Student: The target is the TnpV protein from an unclassified Enterococcus: MNKQNIQFSNDKQDDRPLGDYGKMANLYLEENQSFLHVTLMMEGELMNYLHRAEDKAIEEEIHLTKEALKKYPYPSEANPLQREKHLQVLISQVREVVREHMIQNLNN

The starting binder is a nanobody, numbered sequentially: QVQLQESGGGLVQAGGSLRLSCAASGSTLSTSTWTWYRQAPGKQREWVATMYPGRPNRYASSVEGRFTLSRDNAKNTVYLQMNSLKPEDTAVYYCNLLDGFEEYWGQGTQVTVSS

Backbone model:
Amino acid sequence: MNKQNIQFSNDKQDDRPLGDYGKMANLYLEENQSFLHVTLMMEGELMNYLHRAEDKAIEEEIHLTKEALKKYPYPSEANPLQREKHLQVLISQVREVVREHMIQNLNN
Amino acid sequence: QVQLQESGGGLVQAGGSLRLSCAASGSTLSTSTWTWYRQAPGKQREWVATMYPGRPNRYASSVEGRFTLSRDNAKNTVYLQMNSLKPEDTAVYYCNLLDGFEEYWGQGTQVTVSS
């Protein structure tokens, strides 16, 4: 059966490589939402969908990292290496939360 | 105590450039985190770019490659260089400063990109 709408307006499909969130979203859909994953591939919309999910996750990571820094500011005497380590600890904790939220959003 | 003043907004044609400034009056810590947000009419405020101390700057995917953060420590000012502007970049741009426990907001500067 041919659907006239299979050819979608995807001349602006986002072809940038996926980052970690986008790769995780892709694997999650492939394993747990296979009908959605196949449907998006058939429509030529998979990369656009994955980049939107990744962009939302990155935006949430930025927001939650700022909130974490309000709670746990850089130590006043920290040198640049200590500041980088401080931020990395906060970001890694934030990323765990963001991953859970992204998976919940993919199940909707 | 700290006050932020945005400037540099205006009307520009699509494809043009603007440089926004966010100047902080008062002392700020070298560990401050600077963030730009924008808000178009009828839309939620969205994140644009963040400057962390000691890490590469971060950008929203919609602006990456077109917008660049920089700073002038002597003037206590952060800049957002906006190139290849599009009508969808039209918004009020807000500067945010997180300085220790304290968060500060500017009043915003309007950017309008005509087609």
């Amino acid at each position: 059966m041919n659907k006239q709408n299979i050819q979608f307006s995807n001349d602006k499909q986002d072809d940038r490589p996926l980052g970690d969130y986008g790769k995780m979203a892709n694997l999650y859909l492939e394993e747990n939402q296979s009908f959605l994953h196949v449907t998006l591939m058939m429509e030529g919309e998979l990369m656009n969908y994955l980049h939107r999910a990744e962009d939302k996750a990155i935006e949430e990571e930025i927001h939650l990292t700022k909130e974490a820094l309000k709670k746990y500011p850089y130590p006043s005497e920290a040198n640049p290496l200590q500041r980088e380590k401080h931020l990395q600890v906060l970001i890694s904790q934030v990323r765990e939360v963001v991953r859970e939220h992204m998976i919940q959003n993919l199940n909707n | 105590q700290v006050q932020l003043q945005e400037s540099g907004g205006g009307l520009v044609q699509a494809g043009g450039s603007l440089r926004l400034s966010c100047a902080a009056s008062g002392s700020t810590l070298s560990t401050s985190t600077w963030t730009w947000y924008r808000q178009a009419p009828g839309k939620q405020r969205e994140w644009v770019a963040t400057m962390y101390p000691g890490r590469p700057n971060r950008y929203a995917s919609s602006v990456e490659g077109r917008f660049t953060l920089s700073r002038d420590n002597a003037k206590n000012t952060v800049y957002l260089q906006m190139n290849s502007l599009k009508p969808e970049d039209t918004a009020v741009y807000y500067c945010n400063l997180l300085d220790g426990f304290e968060e500060y907001w500017g009043q915003g500067t309007q950017v309008t990109v005509s087609s």

Tutor: Every structure and every effect on binding here comes from computation, not experiment.

Student: What would you expect from threonine in place of the binder's Phe101, a CDR3 residue resting on the target's Pro73?

Tutor: Expect stronger binding, the predictions say, so this variant becomes the parent. Threonine still touches Pro73. The binder's Trp47 gains a backbone hydrogen bond to the target's Glu59, while its Glu103 nears the target's like-charged Glu67. The ring seems dispensable, though the local contacts don't explain the gain.

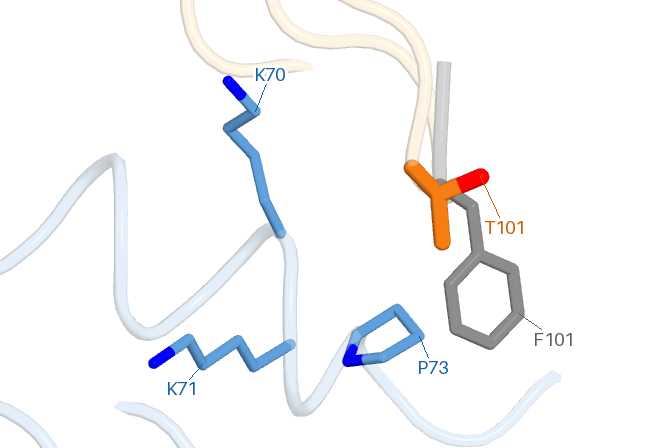
Threonine (orange) in place of Phe101 (gray), with the target's Lys70, Lys71 and Pro73 (blue). Each close-up shows one of several predicted models, with close polar atoms joined by dashes; only those that persist from model to model count as bonds in the text.

Student: Tyr52, in CDR2, lies against the target's Thr65 and Leu87. How would leucine in its place change the interaction?

Tutor: It is predicted to weaken it. The binder docks differently, with leucine meeting the target's Ile58 and Ile62. The original arrangement may need the broad aromatic ring.

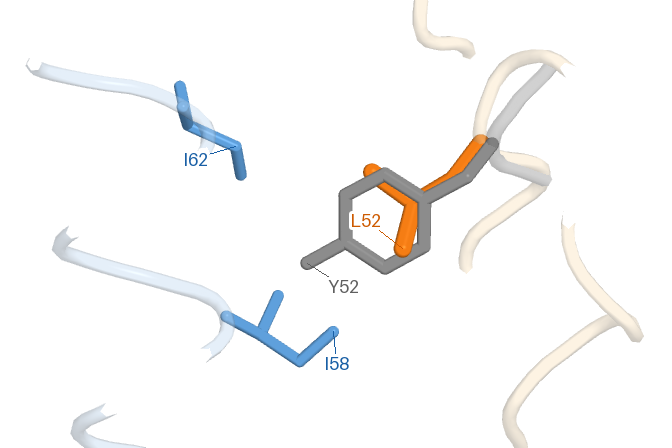
Leucine in place of Tyr52, with the target's Ile58 and Ile62 and the parent overlaid on the new pose.

Student: Leu98, in CDR3, nestles against the target's Lys66, Leu69 and Lys70. Does arginine in its place match, exceed or fall short of the parent?

Tutor: It falls far short in predicted binding, and no reliable placement emerges. A positive charge between two lysines is probably unwelcome.

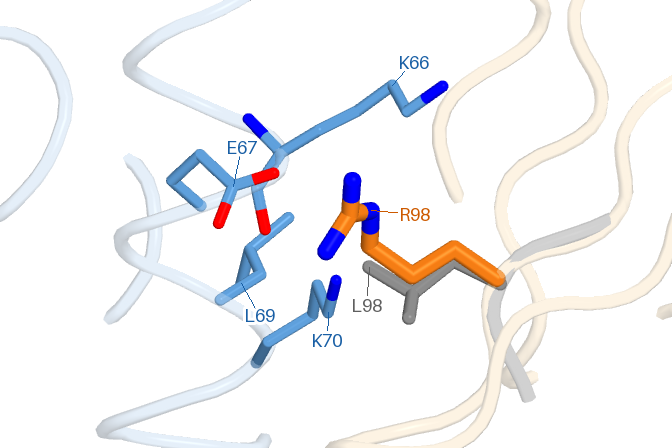
Arginine in place of Leu98, overlaid on the parent's pose near the target's Lys66, Leu69 and Lys70.

Student: What should I expect from serine in place of Tyr52, the ring against the target's Thr65 and Leu87?

Tutor: Much weaker predicted binding, with the docking uncertain. Serine keeps a hydroxyl but presumably cannot fill the ring's space.

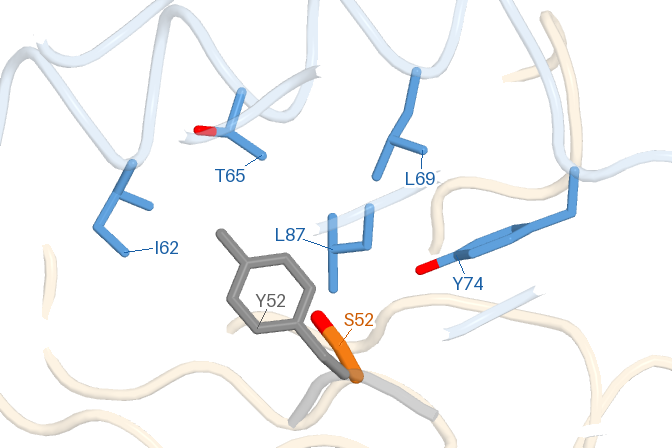
Serine in place of Tyr52, overlaid on the parent's pose near the target's Thr65 and Leu87.

Student: Arg58, in CDR2, forms a salt bridge with the target's Glu61 and touches Ile62, though it sits near the like-charged Arg95. What would asparagine in its place do?

Tutor: It would sharply weaken the modelled interaction, leaving no trustworthy pose. Short, neutral asparagine cannot form the salt bridge, which likely outweighs any repulsion relieved.

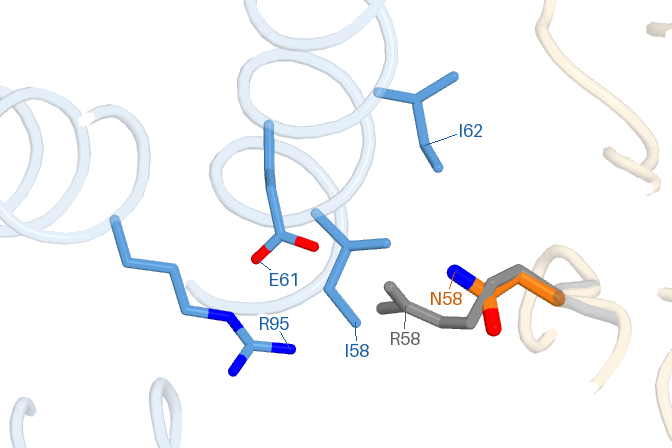
Asparagine in place of Arg58, overlaid on the parent's pose near the target's Glu61, Ile62 and Arg95.

Student: Arg55, also in CDR2, leans on the target's Leu87. How does proline in its place compare?

Tutor: Its computed binding falls far below the parent's. Proline makes no lasting contact, and the binder shifts, its Trp47 losing the target's Glu59 and its Thr31 trading the target's Tyr74 for Pro80. Losing the long side chain may hurt, as may constraining the loop.

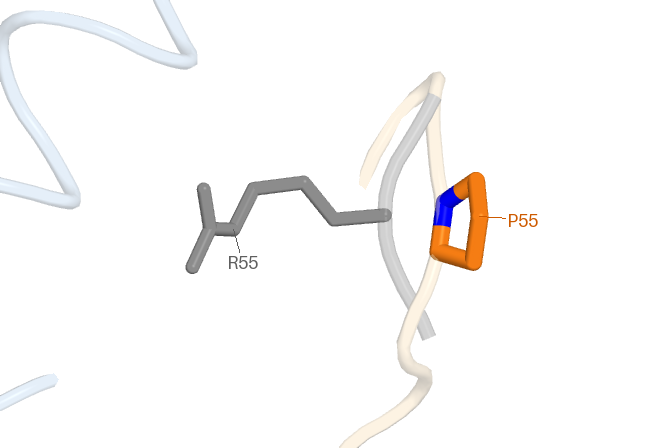
Proline in place of Arg55, with the parent overlaid on the new pose and no target residue close enough to draw.

Student: Thr50, in CDR2, just grazes the target's Ile62. What would you expect from serine in its place?

Tutor: Expect far weaker binding, since the prediction finds no dependable arrangement. So light a contact doesn't explain that; perhaps threonine's methyl group supports neighbouring binder residues.

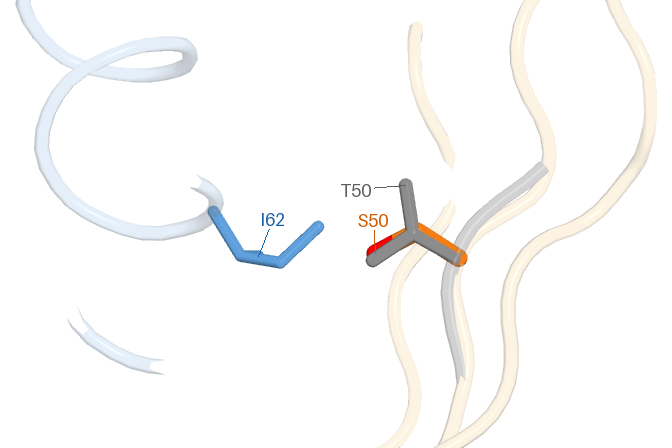
Serine in place of Thr50, overlaid on the parent's pose near the target's Ile62.

Student: How would glutamate in place of Leu98 affect the interaction at the target's Lys66, Leu69 and Lys70?

Tutor: It is predicted to weaken it greatly. Glutamate only brushes Lys66 and Leu69, forming no salt bridge, and the binder's Thr31 and Pro53 lose the target's Tyr74. This spot seems to need nonpolar contact with Leu69 and the lysines' carbon chains more than an opposite charge.

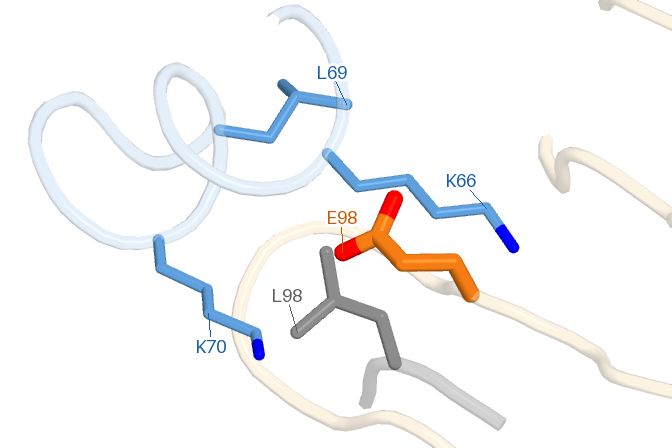
Glutamate in place of Leu98, with the target's Lys66, Leu69 and Lys70.

Student: Does lysine in place of Arg55, beside the target's Leu87, match, exceed or fall short of the parent?

Tutor: It falls far short in the predictions, with no convincing placement. Positive charge alone appears insufficient; arginine's reach and flat tip may matter.

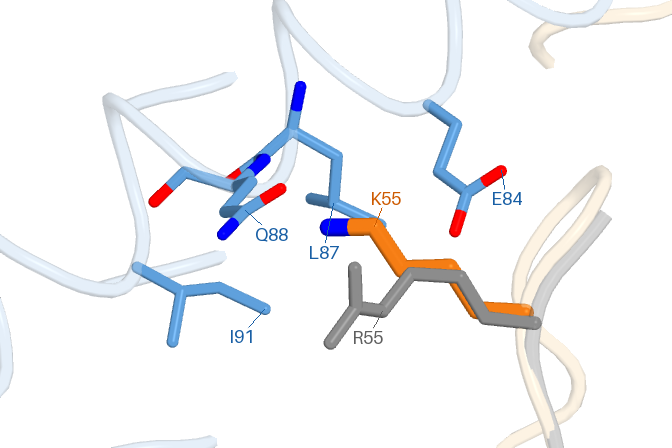
Lysine in place of Arg55, overlaid on the parent's pose near the target's Glu84, Leu87 and Gln88.

Student: And glycine in place of Arg55, removing the side chain that meets the target's Leu87?

Tutor: Expect weaker computed binding, though less severely so than with lysine or proline. The pose shifts, and glycine's backbone hydrogen-bonds to the target's Gln88, while the binder's Tyr37 loses its bond to the target's Lys66. Flexibility may allow partial compensation.

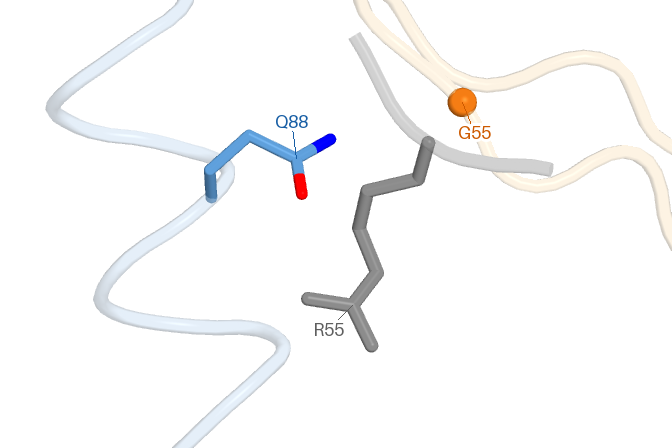
Glycine in place of Arg55, with the target's Gln88 and the parent overlaid on the new pose.

Student: How would valine in place of Leu98 affect the fit against the target's Lys66, Leu69 and Lys70?

Tutor: It would greatly weaken predicted binding, leaving the pose in doubt. Valine is nonpolar too, but shorter and branched near the backbone, so shape probably counts as well.

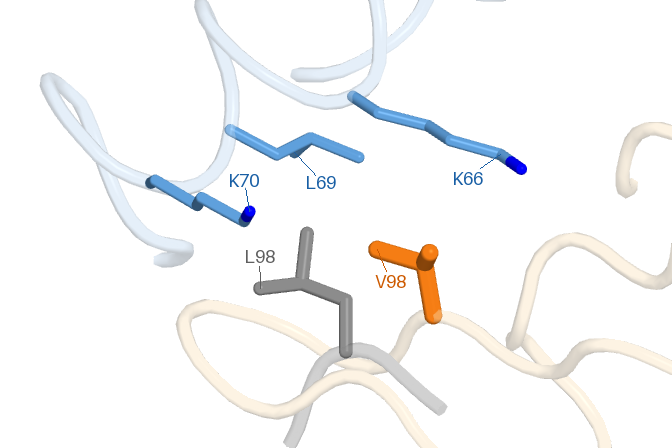
Valine in place of Leu98, with the target's Lys66, Leu69 and Lys70.

Student: Where does glutamine in place of Leu98, on that same patch, stand against the parent?

Tutor: Below it in predicted binding, though by less than the other substitutions here. The binder shifts, and glutamine touches the target's Lys66 and hydrogen-bonds to its backbone, but loses Leu69 and Lys70. A neutral chain of similar length seems a partial stand-in.

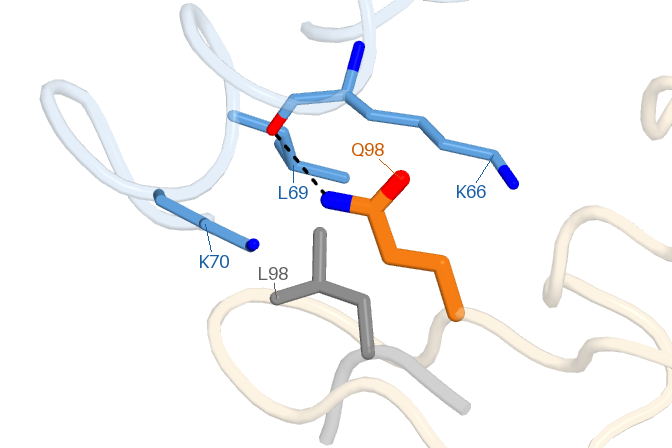
Glutamine in place of Leu98, with the target's Lys66, Leu69 and Lys70.

Student: The parent's Thr101 touches the target's Pro73. What would you expect from glutamate in its place?

Tutor: Weaker binding is predicted. Glutamate still touches Pro73, and the binder's Arg55 picks up the target's Ile91, so the contacts don't explain the drop. All three residues tried here reach Pro73, and threonine fares best.

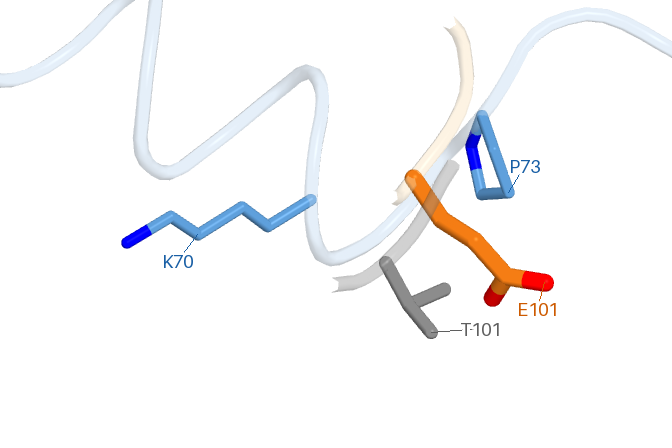
Glutamate in place of Thr101, with the target's Lys70 and Pro73.

Student: Thr35, in CDR1, lightly brushes the target's Lys66. What would lysine in its place do?

Tutor: It would markedly weaken the modelled interaction, and the docking becomes unreliable. A long, positive side chain could both crowd and repel Lys66.

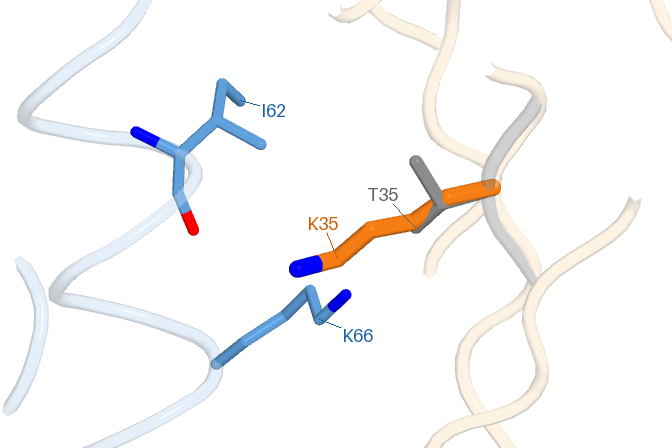
Lysine in place of Thr35, overlaid on the parent's pose near the target's Ile62 and Lys66.

Student: Thr33, also in CDR1, skims the target's Leu69. How does tyrosine in its place compare with the parent?

Tutor: It falls far short in computed binding, without a credible pose. There may be no room for a ring.

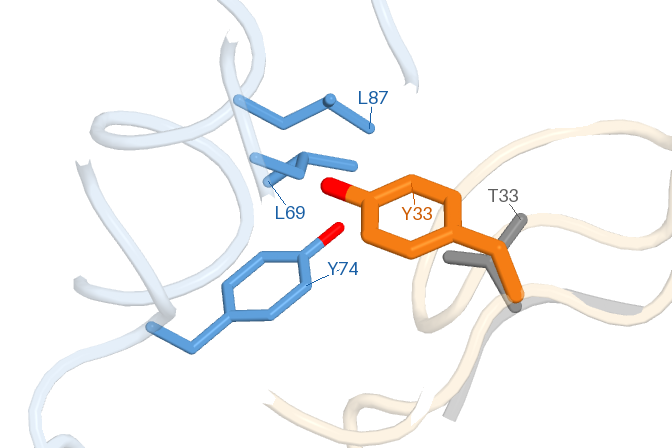
Tyrosine in place of Thr33, overlaid on the parent's pose near the target's Leu69, Tyr74 and Leu87.

Student: Glu103, in CDR3, forms salt bridges with the target's Lys66 and Lys70, close to the like-charged Glu67. What should I expect from tyrosine in its place?

Tutor: Much weaker predicted binding, with no settled placement. Tyrosine lacks the charge to pair with those lysines, an attraction that probably outweighs repulsion from Glu67.

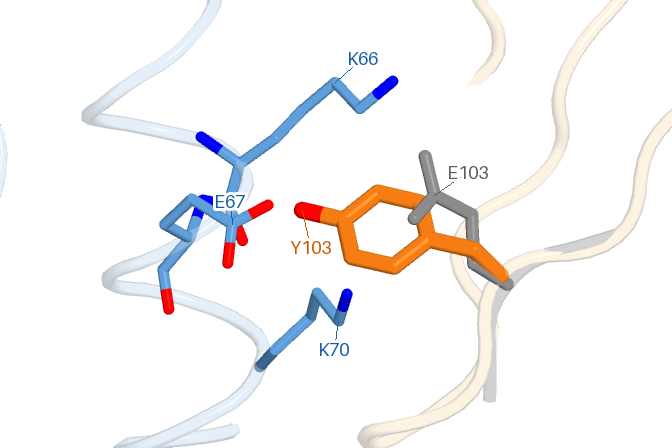
Tyrosine in place of Glu103, overlaid on the parent's pose near the target's Lys66, Glu67 and Lys70.

Student: Gly54, in CDR2, has no consistent contact with the target. How would aspartate in its place change the interaction?

Tutor: It is predicted to strengthen it greatly, and this variant becomes the parent. Aspartate rests against the target's Pro80 and Arg83 and forms a salt bridge with that arginine. It likely helps by adding a complementary charge where there was no side chain to sacrifice.

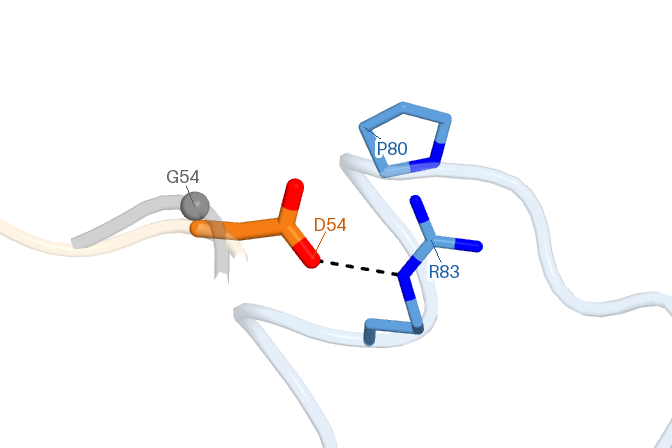
Aspartate in place of Gly54, with the target's Pro80 and Arg83.

Student: In this parent, Leu98 still sits against the target's Lys66, Leu69 and Lys70. How does glutamate in its place compare now?

Tutor: It falls far short in predicted binding, this time with no reliable pose. The added salt bridge apparently cannot make up for losing leucine's nonpolar fit.

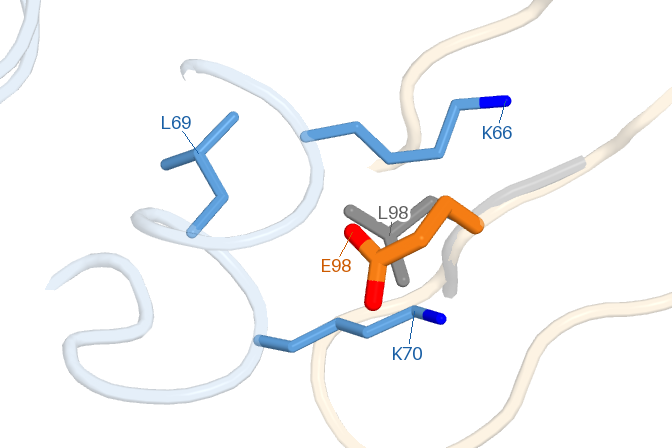
Glutamate in place of Leu98, overlaid on the parent's pose near the target's Lys66, Leu69 and Lys70.

Student: What would you expect from asparagine in place of Tyr52, which still meets the target's Thr65 and Leu87?

Tutor: Expect far weaker computed binding and uncertain docking. Asparagine and serine both fare worse than leucine, suggesting this site needs nonpolar bulk, ideally a ring.

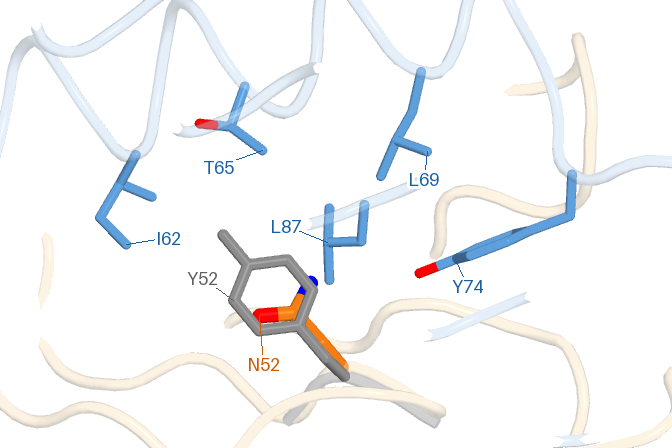
Asparagine in place of Tyr52, overlaid on the parent's pose near the target's Thr65 and Leu87.

Student: Which design is best overall?

Tutor: The one with threonine in place of Phe101 and aspartate in place of Gly54. It has a confidently modelled interface and is predicted to bind far better than the start: QVQLQESGGGLVQAGGSLRLSCAASGSTLSTSTWTWYRQAPGKQREWVATMYPDRPNRYASSVEGRFTLSRDNAKNTVYLQMNSLKPEDTAVYYCNLLDGTEEYWGQGTQVTVSS

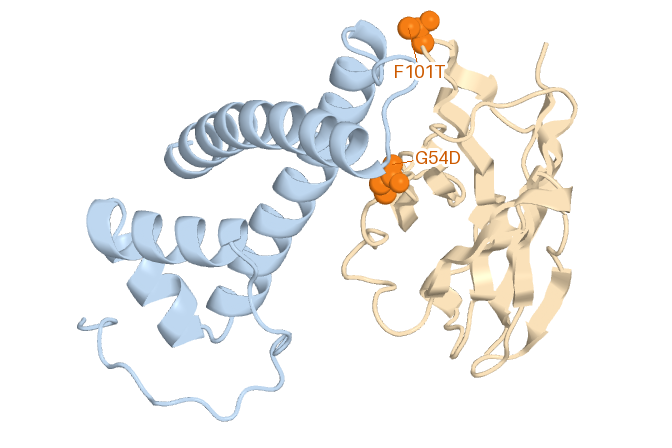
The final complex, with the target pale blue, the binder pale orange and the substituted side chains as orange spheres.

Student: So what does this target want from a binder?

Tutor: The predictions favor a close nonpolar fit on its helices, supported by paired charges. On the binder, that means an aromatic Tyr52 against the target's Thr65 and Leu87, and Leu98 against its Lys66, Leu69 and Lys70. Binder Asp54 pairs with target Arg83, binder Arg58 with target Glu61, and binder Glu103 with both lysines. Arginine is preferred at binder position 55, by the target's Leu87 and Gln88, and threonine at 101, by its Pro73. The binder's framework residues Tyr37, Trp47 and Ser61 also make contacts, though none was varied.

The predictions disfavor small polar residues at binder position 52, charged, polar or shorter ones at 98, and losing the salt bridges at 58 and 103. They also argue against bulk at 33, lysine at 35 and trimming Thr50, so a light contact need not mean a position is free to change.